Scientist: The target is a BrnT family toxin from the Microgenomates group: MGLSGKLVWDEWNKKHIKKHQVTVAEVEEVYNSKVITKQSYLGRTIILGRAKNGRLLTIIVSTEKQKQPYTVSARDMSKKERRYYYEQTQTHKTI

The starting antibody Fv is: VH: EVKLEESGGGLVQPGGSMKLSCATSGFTFSNSIIDWVRQSPEKGLEWVAEIDQIENTIATYYAESVKGRFTISRDDSKRRVYLQMNTLRAEDTGIYYCTGTSPSILVISYWGQGTLVTVSA VL: DVVMTQTPLSLPVSLGNQASISCRSSQSVEDLLFGNELHWYLQKPGQSPKLLIYKVSNLYSGVPDRFSGSGSGTDFTLKISRVEAEDLGVYFCSQGVTNPHTFGSGTKLEIK

A model of the two together, with the target as the first chain:
């Protein structure tokens, strides 16, 4: 299941992702690529993807019906997230 | 069918050095997570160090108590993981286990038999 | 560091009786993607630890169904419905959500 729609940005979430040394451009690049998505509790969607330079990002998006989709956070993948991402993307290899 | 076998433990004086080895089999070694965990009567089970490999990316992590003194490394051709321990202290005494994470559940699932390290004058 | 507190430290039990072991974490062990990262290990005399239950309630391969795990938040419980001789040893809980990985001090299950 893929997300559609433009990511919502404000001064708070731009500042928040900067704490993780992540740029809006990197988030947009990953969001608009092939990603792995998982639905989490409280209406959040977890996006795992790779930037063109190889950086592995976790993007957390609020998918509440009022405003969609709002970037809650973005950071480097944790080691468990990287392992999960590897397992999921390796199973999609062609013959 | 996964097997981990530690070796290299023994008696060593404080300030000395020792290198532990972990022979691995039954893993996809090139995409593995290997941790050293030690056990002592005083501290129980204590995580020591980790080497995490996904394809060509290797990351290492250390417990604060051993950082700067211990180095974890791997030799892919021999399917071995090593723990180089320098500047050993009495509190490093314990049984050292090589452990492996199951990729399907991402939990430490496999433990070797352990090798005893005794740091005593 | 997340402190894992186990009670009791020693649990004498008669064979065939139920055993219950508690593990309390100093903070939540829930991972946003992977759920509660609370695991149980059994170390039999003279052996290394072995994974028993992962992520609170999932029995690892080969573990009999007389074992069960439950809990949420910071309070977790391991139960053995009918203790057998091969169940004796030291039980450890652990958390894997926050570095460093931490373990409880252990509960020794022994013959009463």
């Amino acid at each position: 299941m893929g997300l559609s729609g433009k990511l919502v940005w404000d001064e708070w979430n731009k500042k928040h992702i900067k704490k993780h040394q992540v740029t809006v451009a990197e988030v947009e690049e990953v969001y608009n690529s092939k990603v792995i998505t998982k639905q989490s509790y409280l209406g959040r969607t977890i996006i795992l993807g790779r930037a063109k330079n190889g950086r592995l990002l976790t993007i957390i998006v609020s998918t509440e019906k009022q405003k969609q989709p709002y970037t809650v956070s973005a950071r480097d993948m944790s080691k468990k997230e990287r392992r999960y991402y590897y397992e999921q993307t390796q199973t999609h290899k062609t013959i | 069918e996964v097997k981990l076998e530690e070796s290299g433990g023994g008696l060593v004086q404080p300030g000395g050095s020792m290198k532990l080895s972990c022979a691995t089999s039954g893993f996809t070694f090139s995409n593995s997570i290997i941790d050293w965990v030690r056990q002592s009567p005083e501290k129980g089970l204590e995580w020591v160090a980790e080497i995490d490999q996904i394809e060509n990316t290797i990351a290492t992590y250390y417990a604060e108590s051993v950082k700067g003194r211990f180095t974890i490394s791997r030799d892919d051709s021999k399917r071995r993981v090593y723990l180089q321990m320098n500047t050993l202290r009495a509190e490093d005494t314990g049984i050292y286990y090589c452990t492996g994470t199951s990729p399907s559940i991402l939990v430490i699932s496999y433990w070797g038999q352990g090798t005893l390290v005794t740091v005593s004058a | 560091d997340v402190v894992m507190t186990q009670t009791p430290l020693s649990l004498p039990v008669s064979l065939g009786n139920q055993a219950s072991i508690s593990c309390r974490s100093s903070q939540s062990v829930e991972d946003l993607l992977f759920g509660n990262e609370l695991h149980w290990y059994l170390q039999k005399p003279g052996q290394s630890p072995k994974l028993l239950i992962y992520k609170v309630s999932n029995l690892y391969s080969g573990v009999p169904d007389r074992f069960s795990g439950s809990g949420s938040g910071t309070d977790f419980t391991l139960k053995i419905s009918r203790v057998e001789a091969e169940d004796l040893g030291v039980y450890f809980c652990s958390q894997g959500v926050t570095n460093p990985h931490t373990f409880g001090s252990g509960t020794k299950l022994e013959i009463k």

Where do they meet?

Colleague: Mainly along the target's basic helix, K79 to E87, and beside it at strand residues K38, I46 and I60. Binder residues carry H: or L: for heavy or light chain, numbered sequentially along each; target residues have no prefix. All structures and binding effects here are computed estimates, untested by experiment.

Scientist: What do H:E50R, H:D52Y and H:P103N do?

Colleague: Predicted affinity is far lower than for the start, our first reference. H:E50 and H:D52 originally form salt bridges with K79 and R83. Removing both acids and adding a positive charge probably suits this helix poorly, but the mutant's placement is too uncertain to describe contacts.

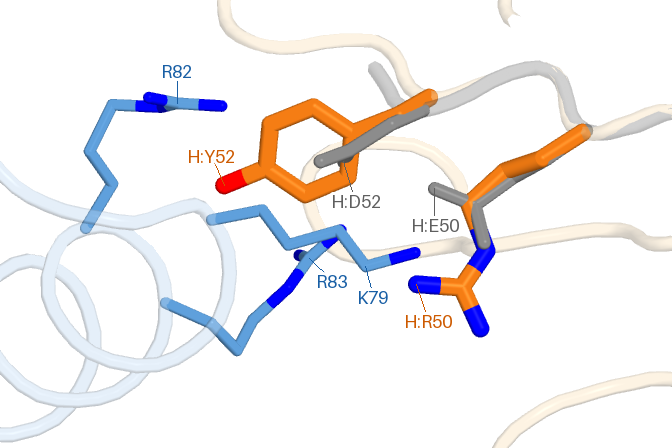
H:D52Y and H:E50R overlaid on the earlier pose near K79, R82 and R83, with old side chains gray, new ones orange and target residues blue. These views use one predicted model apiece and draw its polar contacts as dashes; the text counts only contacts that most of the models share.

Scientist: And L:L32E with L:N99D?

Colleague: This mutant is expected to be a stronger binder, and becomes the reference. In CDR-L1, L:L32 rests against I46 and I60; glutamate instead bridges to R44, hydrogen-bonds to S40 and lies against L42 and I46. In CDR-L3, L:D99 turns a glancing contact with K79 into a salt bridge. Both acids find positive partners, so either could contribute.

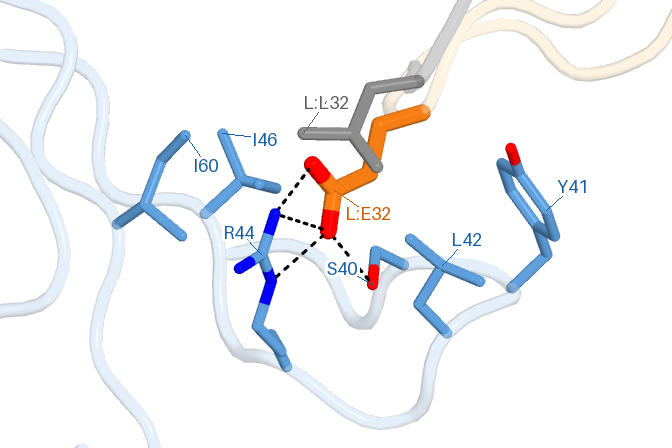
L:L32E with S40, L42, R44, I46 and I60.

Scientist: How about H:L106M, L:F34I and L:E37D?

Colleague: Predicted affinity is much lower, and the pose changes. H:L106 in CDR-H3 contacts K80, R83 and Y84, whereas methionine lies against R83, Y86 and E87. L:I34 keeps Y84 but gives up K80 and E81, and the shorter L:D37 loses the K80 salt bridge. All three let go of K80, which may explain the drop.

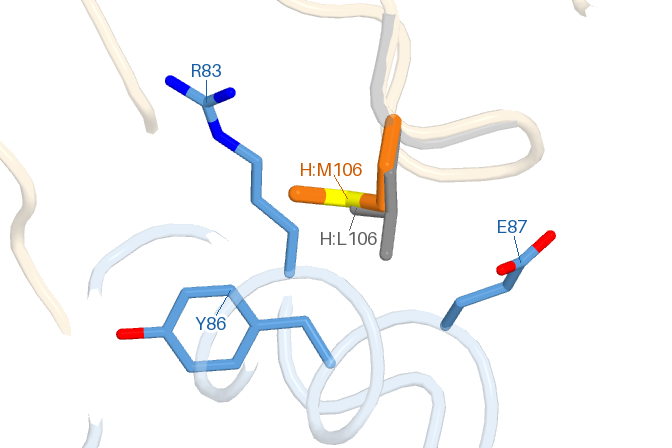
H:L106M near R83, Y86 and E87, with the old binder overlaid on the new pose.

Scientist: What about H:S32N, H:D52N and H:L106F?

Colleague: That is expected to be a weaker binder. R83 loses its hydrogen bond with the H:S32 backbone and its salt bridge with H:D52. Phenylalanine adds contact with E87, but the pose shifts and H:E50 trades K79 for R83. The lost polar contacts may outweigh the added surface.

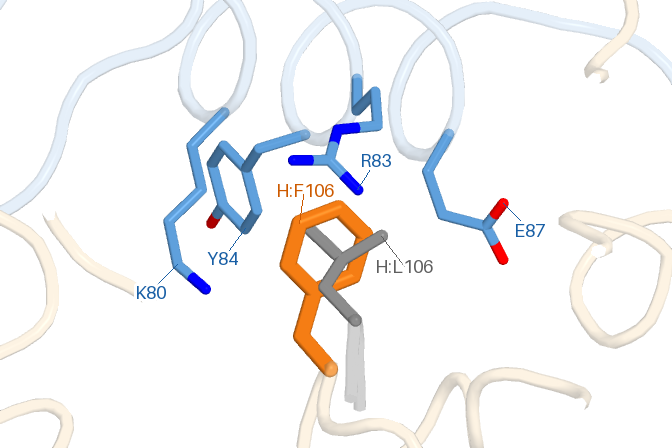
H:L106F with K80, R83, Y84 and E87.

Scientist: Suppose we combine H:D52E, L:E37L and L:G96D.

Colleague: Predicted affinity is higher, making this the reference. The longer H:E52 in CDR-H2 reaches R82 as well as R83, and H:E50 also picks up R83. L:L37 replaces a salt bridge with nonpolar contact to K80, while L:D96 supplies a new bridge. That plausibly suits lysine's hydrocarbon stem and charged tip.

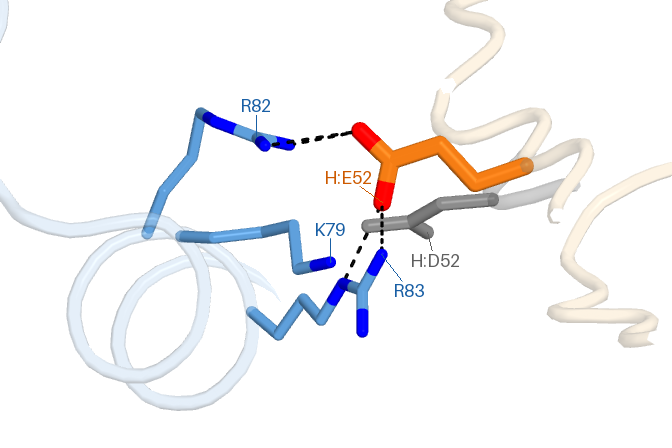
H:D52E with K79, R82 and R83.

Scientist: What happens with H:I54D and L:L37I?

Colleague: The mutant is expected to be a far weaker binder. H:I54 lies against R83 and Y86; aspartate keeps Y86 but pairs with the target's R50 in a shifted pose. L:I37 still meets K80, though the H:L106 backbone loses its hydrogen bond there. A new salt bridge apparently cannot make up for the disturbed fit.

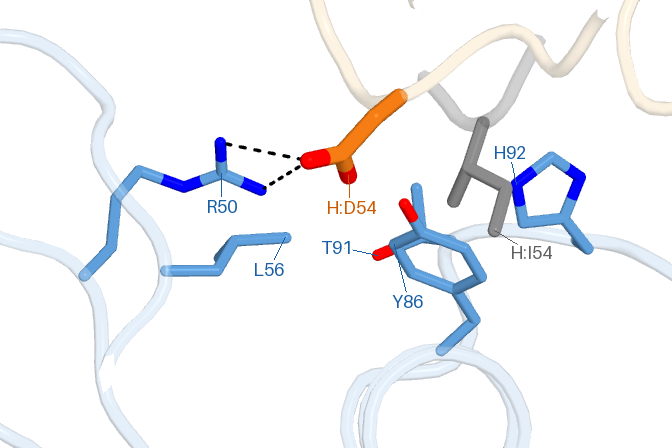
H:I54D near R50 and Y86, with the old binder overlaid on the new pose.

Scientist: And H:I33E, H:P103M and L:G35D?

Colleague: Predicted affinity is lower. H:I33 sits against R83, which glutamate only grazes, and L:D35 finds no lasting partner. H:M103 gains contact with R83 and E87, but the bridges from H:E50 to R83 and H:E52 to R82 disappear. Extra acid seems to need a precise position.

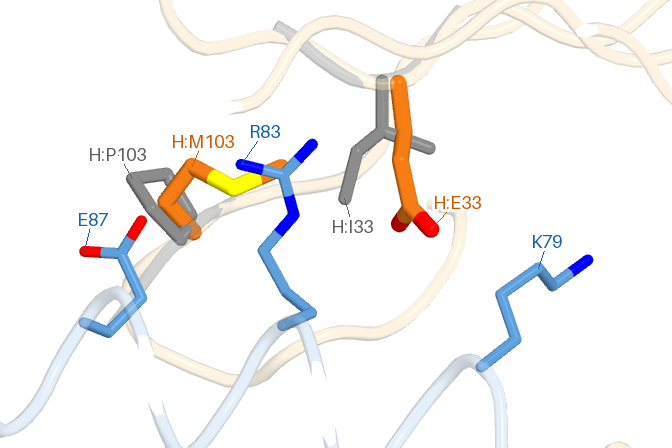
H:P103M and H:I33E with K79, R83 and E87.

Scientist: How do H:I54V and L:E32Q fare?

Colleague: Together they are expected to give a weaker binder. The smaller valine keeps Y86 but loses R83. Glutamine resembles glutamate without the charge, and loses both the R44 bridge and the S40 hydrogen bond. That suggests the charge matters, although valine may share the cost.

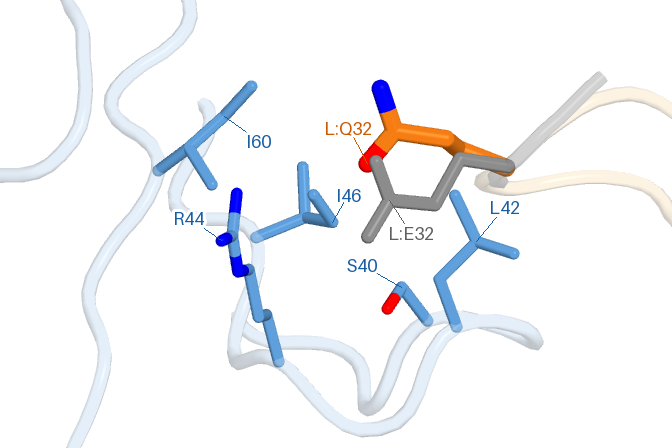
L:E32Q with S40, L42, R44, I46 and I60.

Scientist: What of H:E50N, L:E32R and L:D99P?

Colleague: Predicted affinity is far lower. Three acids go at once: H:N50 has only a hydrogen bond to K79 in place of bridges to K79 and R83, and L:P99 loses K79. L:R32 abandons R44 and approaches R75, where repulsion is likely.

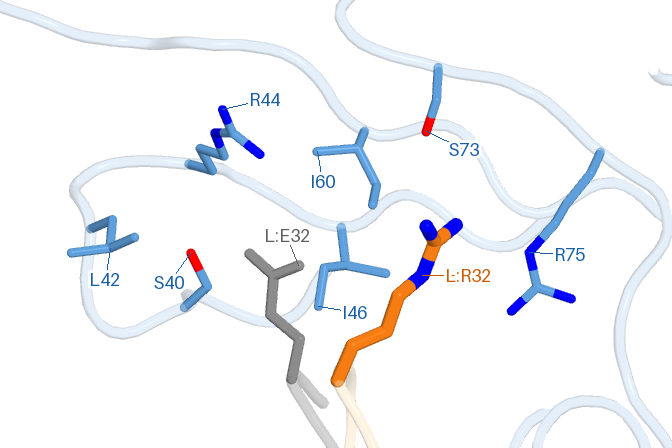
L:E32R with S40, R44, I46 and R75.

Scientist: Take H:P103G, L:D96S and L:H101N.

Colleague: Predicted affinity is about the same, so the reference stays. H:P103 only brushes E87, while glycine makes a backbone-to-backbone hydrogen bond with I95 in the target's tail. H:F27 and H:Y110 also meet I95. Serine forfeits the K80 bridge, and L:101 has no stable contact either way. Gain and loss may cancel.

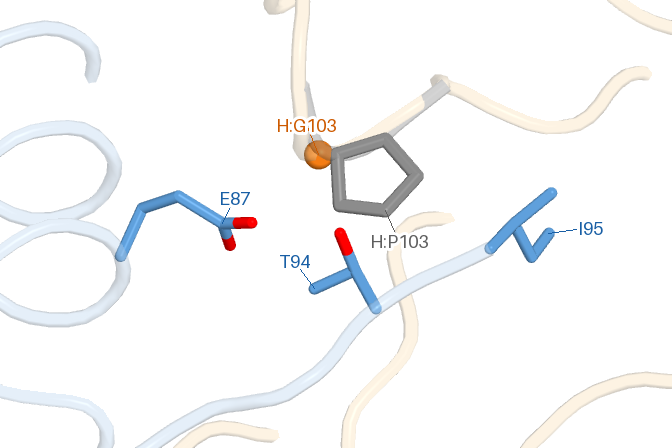
H:P103G with E87, T94 and I95.

Scientist: And H:P103G alongside H:N56G and H:T101L?

Colleague: This is expected to be a stronger binder, and is our new reference. H:G103 bonds backbone to backbone with T94, perhaps because glycine offers flexibility and the amide hydrogen proline lacks. The tail also engages H:F27 at I95, H:I33 at T94 and H:N31 at the H92 backbone. H:L101 now brushes R83 and I95, while H:56 remains without a partner. L:D96 is retained this time, but no single mutation can take the credit.

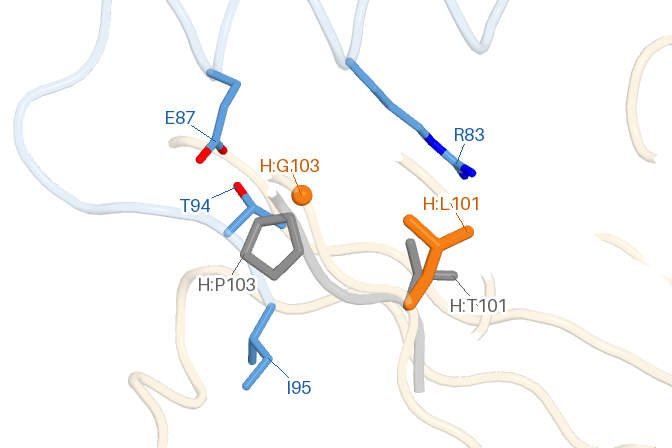
H:P103G and H:T101L with R83, E87, T94 and I95.

Scientist: What follows from H:L101I, H:S104V and L:L33A?

Colleague: Predicted affinity is essentially unchanged, and we keep the reference. Both CDR-H3 positions remain peripheral, though some tail contacts go. L:L33 lies against K38 and I46; alanine instead makes a backbone hydrogen bond to K38, and L:F34 gains contact there, possibly compensating.

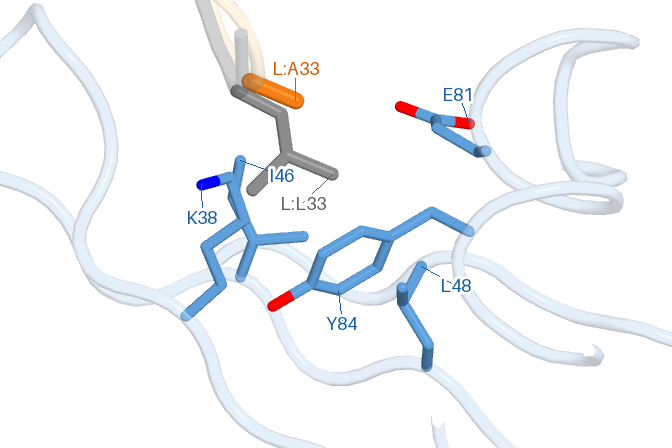
L:L33A with K38, I46, L48, E81 and Y84.

Scientist: How about H:F27L with H:G103L?

Colleague: The mutant is expected to bind about as well, so neither is kept. H:27 loses I95 and H:103 loses its T94 bond, but H:L103 settles against R83 and Y86, and H:N31 hydrogen-bonds to Y86. Helix contacts seem able to substitute for tail contacts.

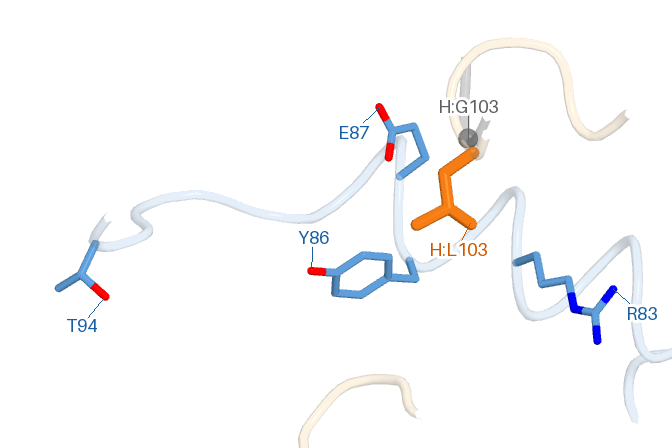
H:G103L with R83, Y86, E87 and T94.

Scientist: And H:L106F with L:L33N?

Colleague: Predicted affinity is much lower, with no reliable placement to inspect. The reference leucines contact R83 and Y84, and K38 and I46, respectively. H:L106F features in an earlier setback, so its bulk is suspect, but the polar L:N33 could also be responsible.

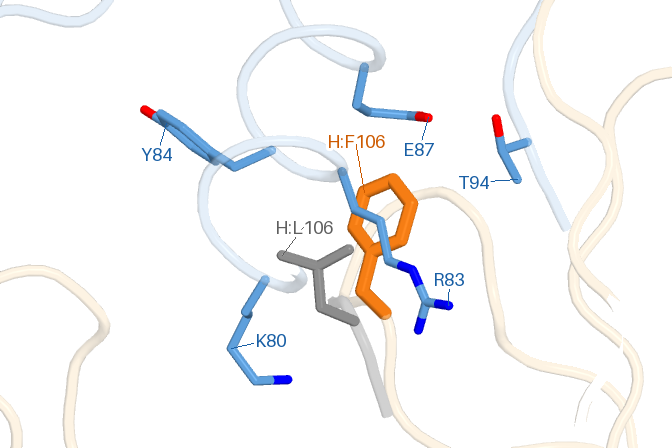
H:L106F overlaid on the earlier pose near K80, R83, Y84, E87 and T94.

Scientist: What do H:F27L, H:G103S and L:G35Y give?

Colleague: They are expected to give a much weaker binder. The I95 contact of H:F27 and the T94 backbone bond go again, and serine, unlike leucine, adds no helix packing. H:L106 also loses its K80 bond. L:Y35 has no stable contact, so any part it plays is unexplained.

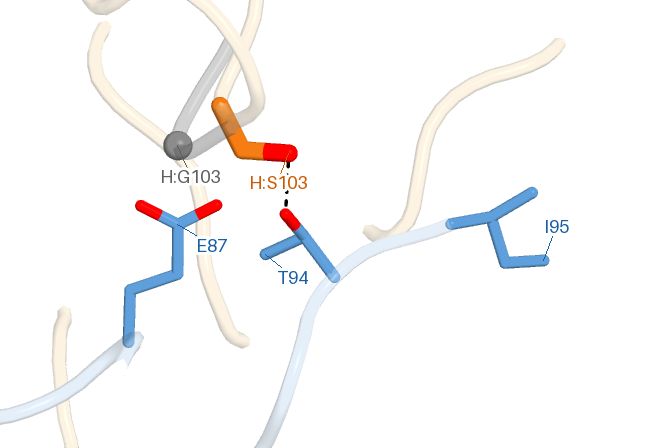
H:G103S with E87, T94 and I95.

Scientist: Consider H:T28N, L:L37I and L:D96G.

Colleague: Predicted affinity is lower. H:N28 merely skims H92, and L:I37 keeps contact with K80. Glycine removes the L:D96 salt bridge, and H:L106 loses its K80 bond. L:D31 steps in to pair with K80, apparently without making up the difference.

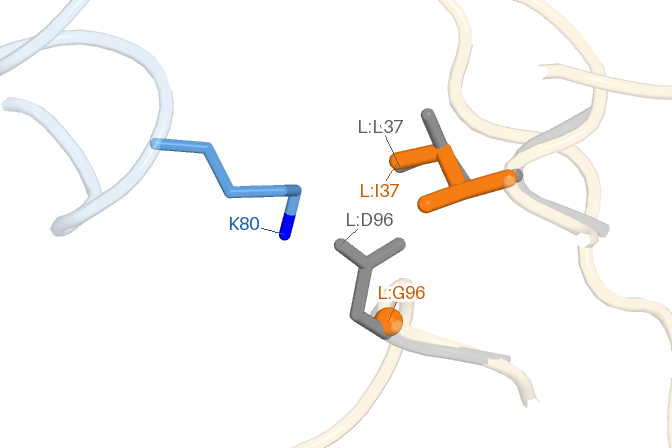
L:L37I and L:D96G beside K80.

Scientist: What about H:I54L, H:S102N and L:F34L?

Colleague: This mutant is expected to be a weaker binder. H:54 still meets Y86, and H:102 stays at the edge of the tail. L:L34 keeps K80 and Y84 but loses E81, and L:L33 picks up E81 and Y84. Some tail contacts also go. The aromatic ring may fill this spot better.

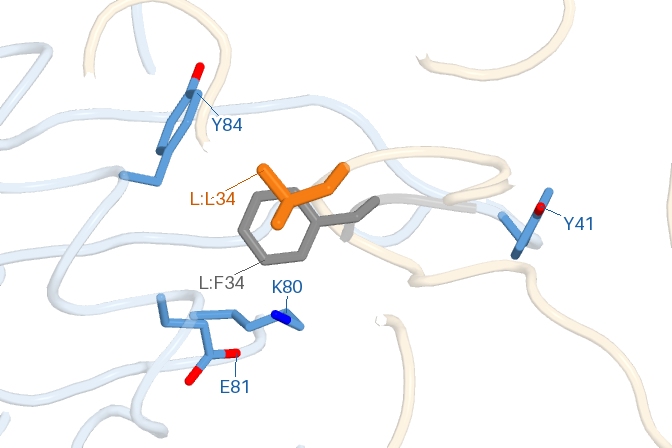
L:F34L with Y41, K80, E81 and Y84.

Scientist: And L:L33S with L:D96K?

Colleague: Predicted affinity is far lower. Serine trades packing against K38 and I46 for hydrogen bonds to K38 and E81. L:K96 loses the K80 bridge and sits near the like-charged R83, and several tail contacts vanish. Since a small residue at L:33 is tolerated in another mutant, charge reversal is the likelier cause.

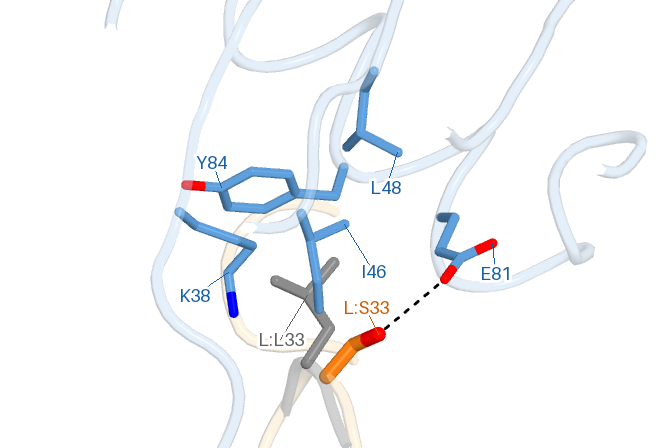
L:L33S with K38, I46, L48, E81 and Y84.

Scientist: Which design comes out best overall?

Colleague: The one carrying H:D52E, H:N56G, H:T101L, H:P103G, L:L32E, L:E37L, L:G96D and L:N99D. Its modelled interface is confident, and its predicted affinity is far higher than at the start: VH: EVKLEESGGGLVQPGGSMKLSCATSGFTFSNSIIDWVRQSPEKGLEWVAEIEQIEGTIATYYAESVKGRFTISRDDSKRRVYLQMNTLRAEDTGIYYCTGLSGSILVISYWGQGTLVTVSA VL: DVVMTQTPLSLPVSLGNQASISCRSSQSVEDELFGNLLHWYLQKPGQSPKLLIYKVSNLYSGVPDRFSGSGSGTDFTLKISRVEAEDLGVYFCSQDVTDPHTFGSGTKLEIK

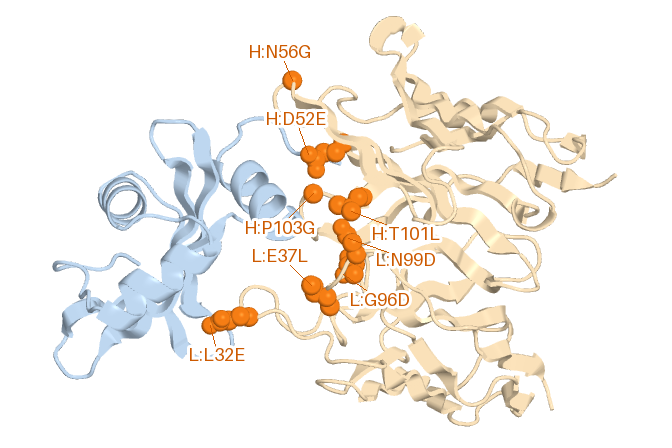
The final complex, with the target pale blue, the binder pale orange and side chains that differ from the start as orange spheres.

Scientist: So what does this target want from a binder?

Colleague: The predictions favor well-placed acids: H:E50 and H:E52 for K79, R82 and R83, L:D99 for K79, L:D96 for K80, and L:E32 for R44. Around them they favor fitted nonpolar side chains: H:I33 and H:L106 at R83, H:I54 at Y86, and L:F34 and L:L37 at K80, with the ring also meeting Y84. H:G103 and H:F27 hold the tail, though leucines at both offer a comparable alternative, and L:33 appears to have some latitude.

They argue against positive charge at H:50, L:32 or L:96, acids at H:33 or H:54, and reshaping H:L106 or L:F34. Because the mutations come in groups, these are patterns across mutants, and no single residue's effect is isolated.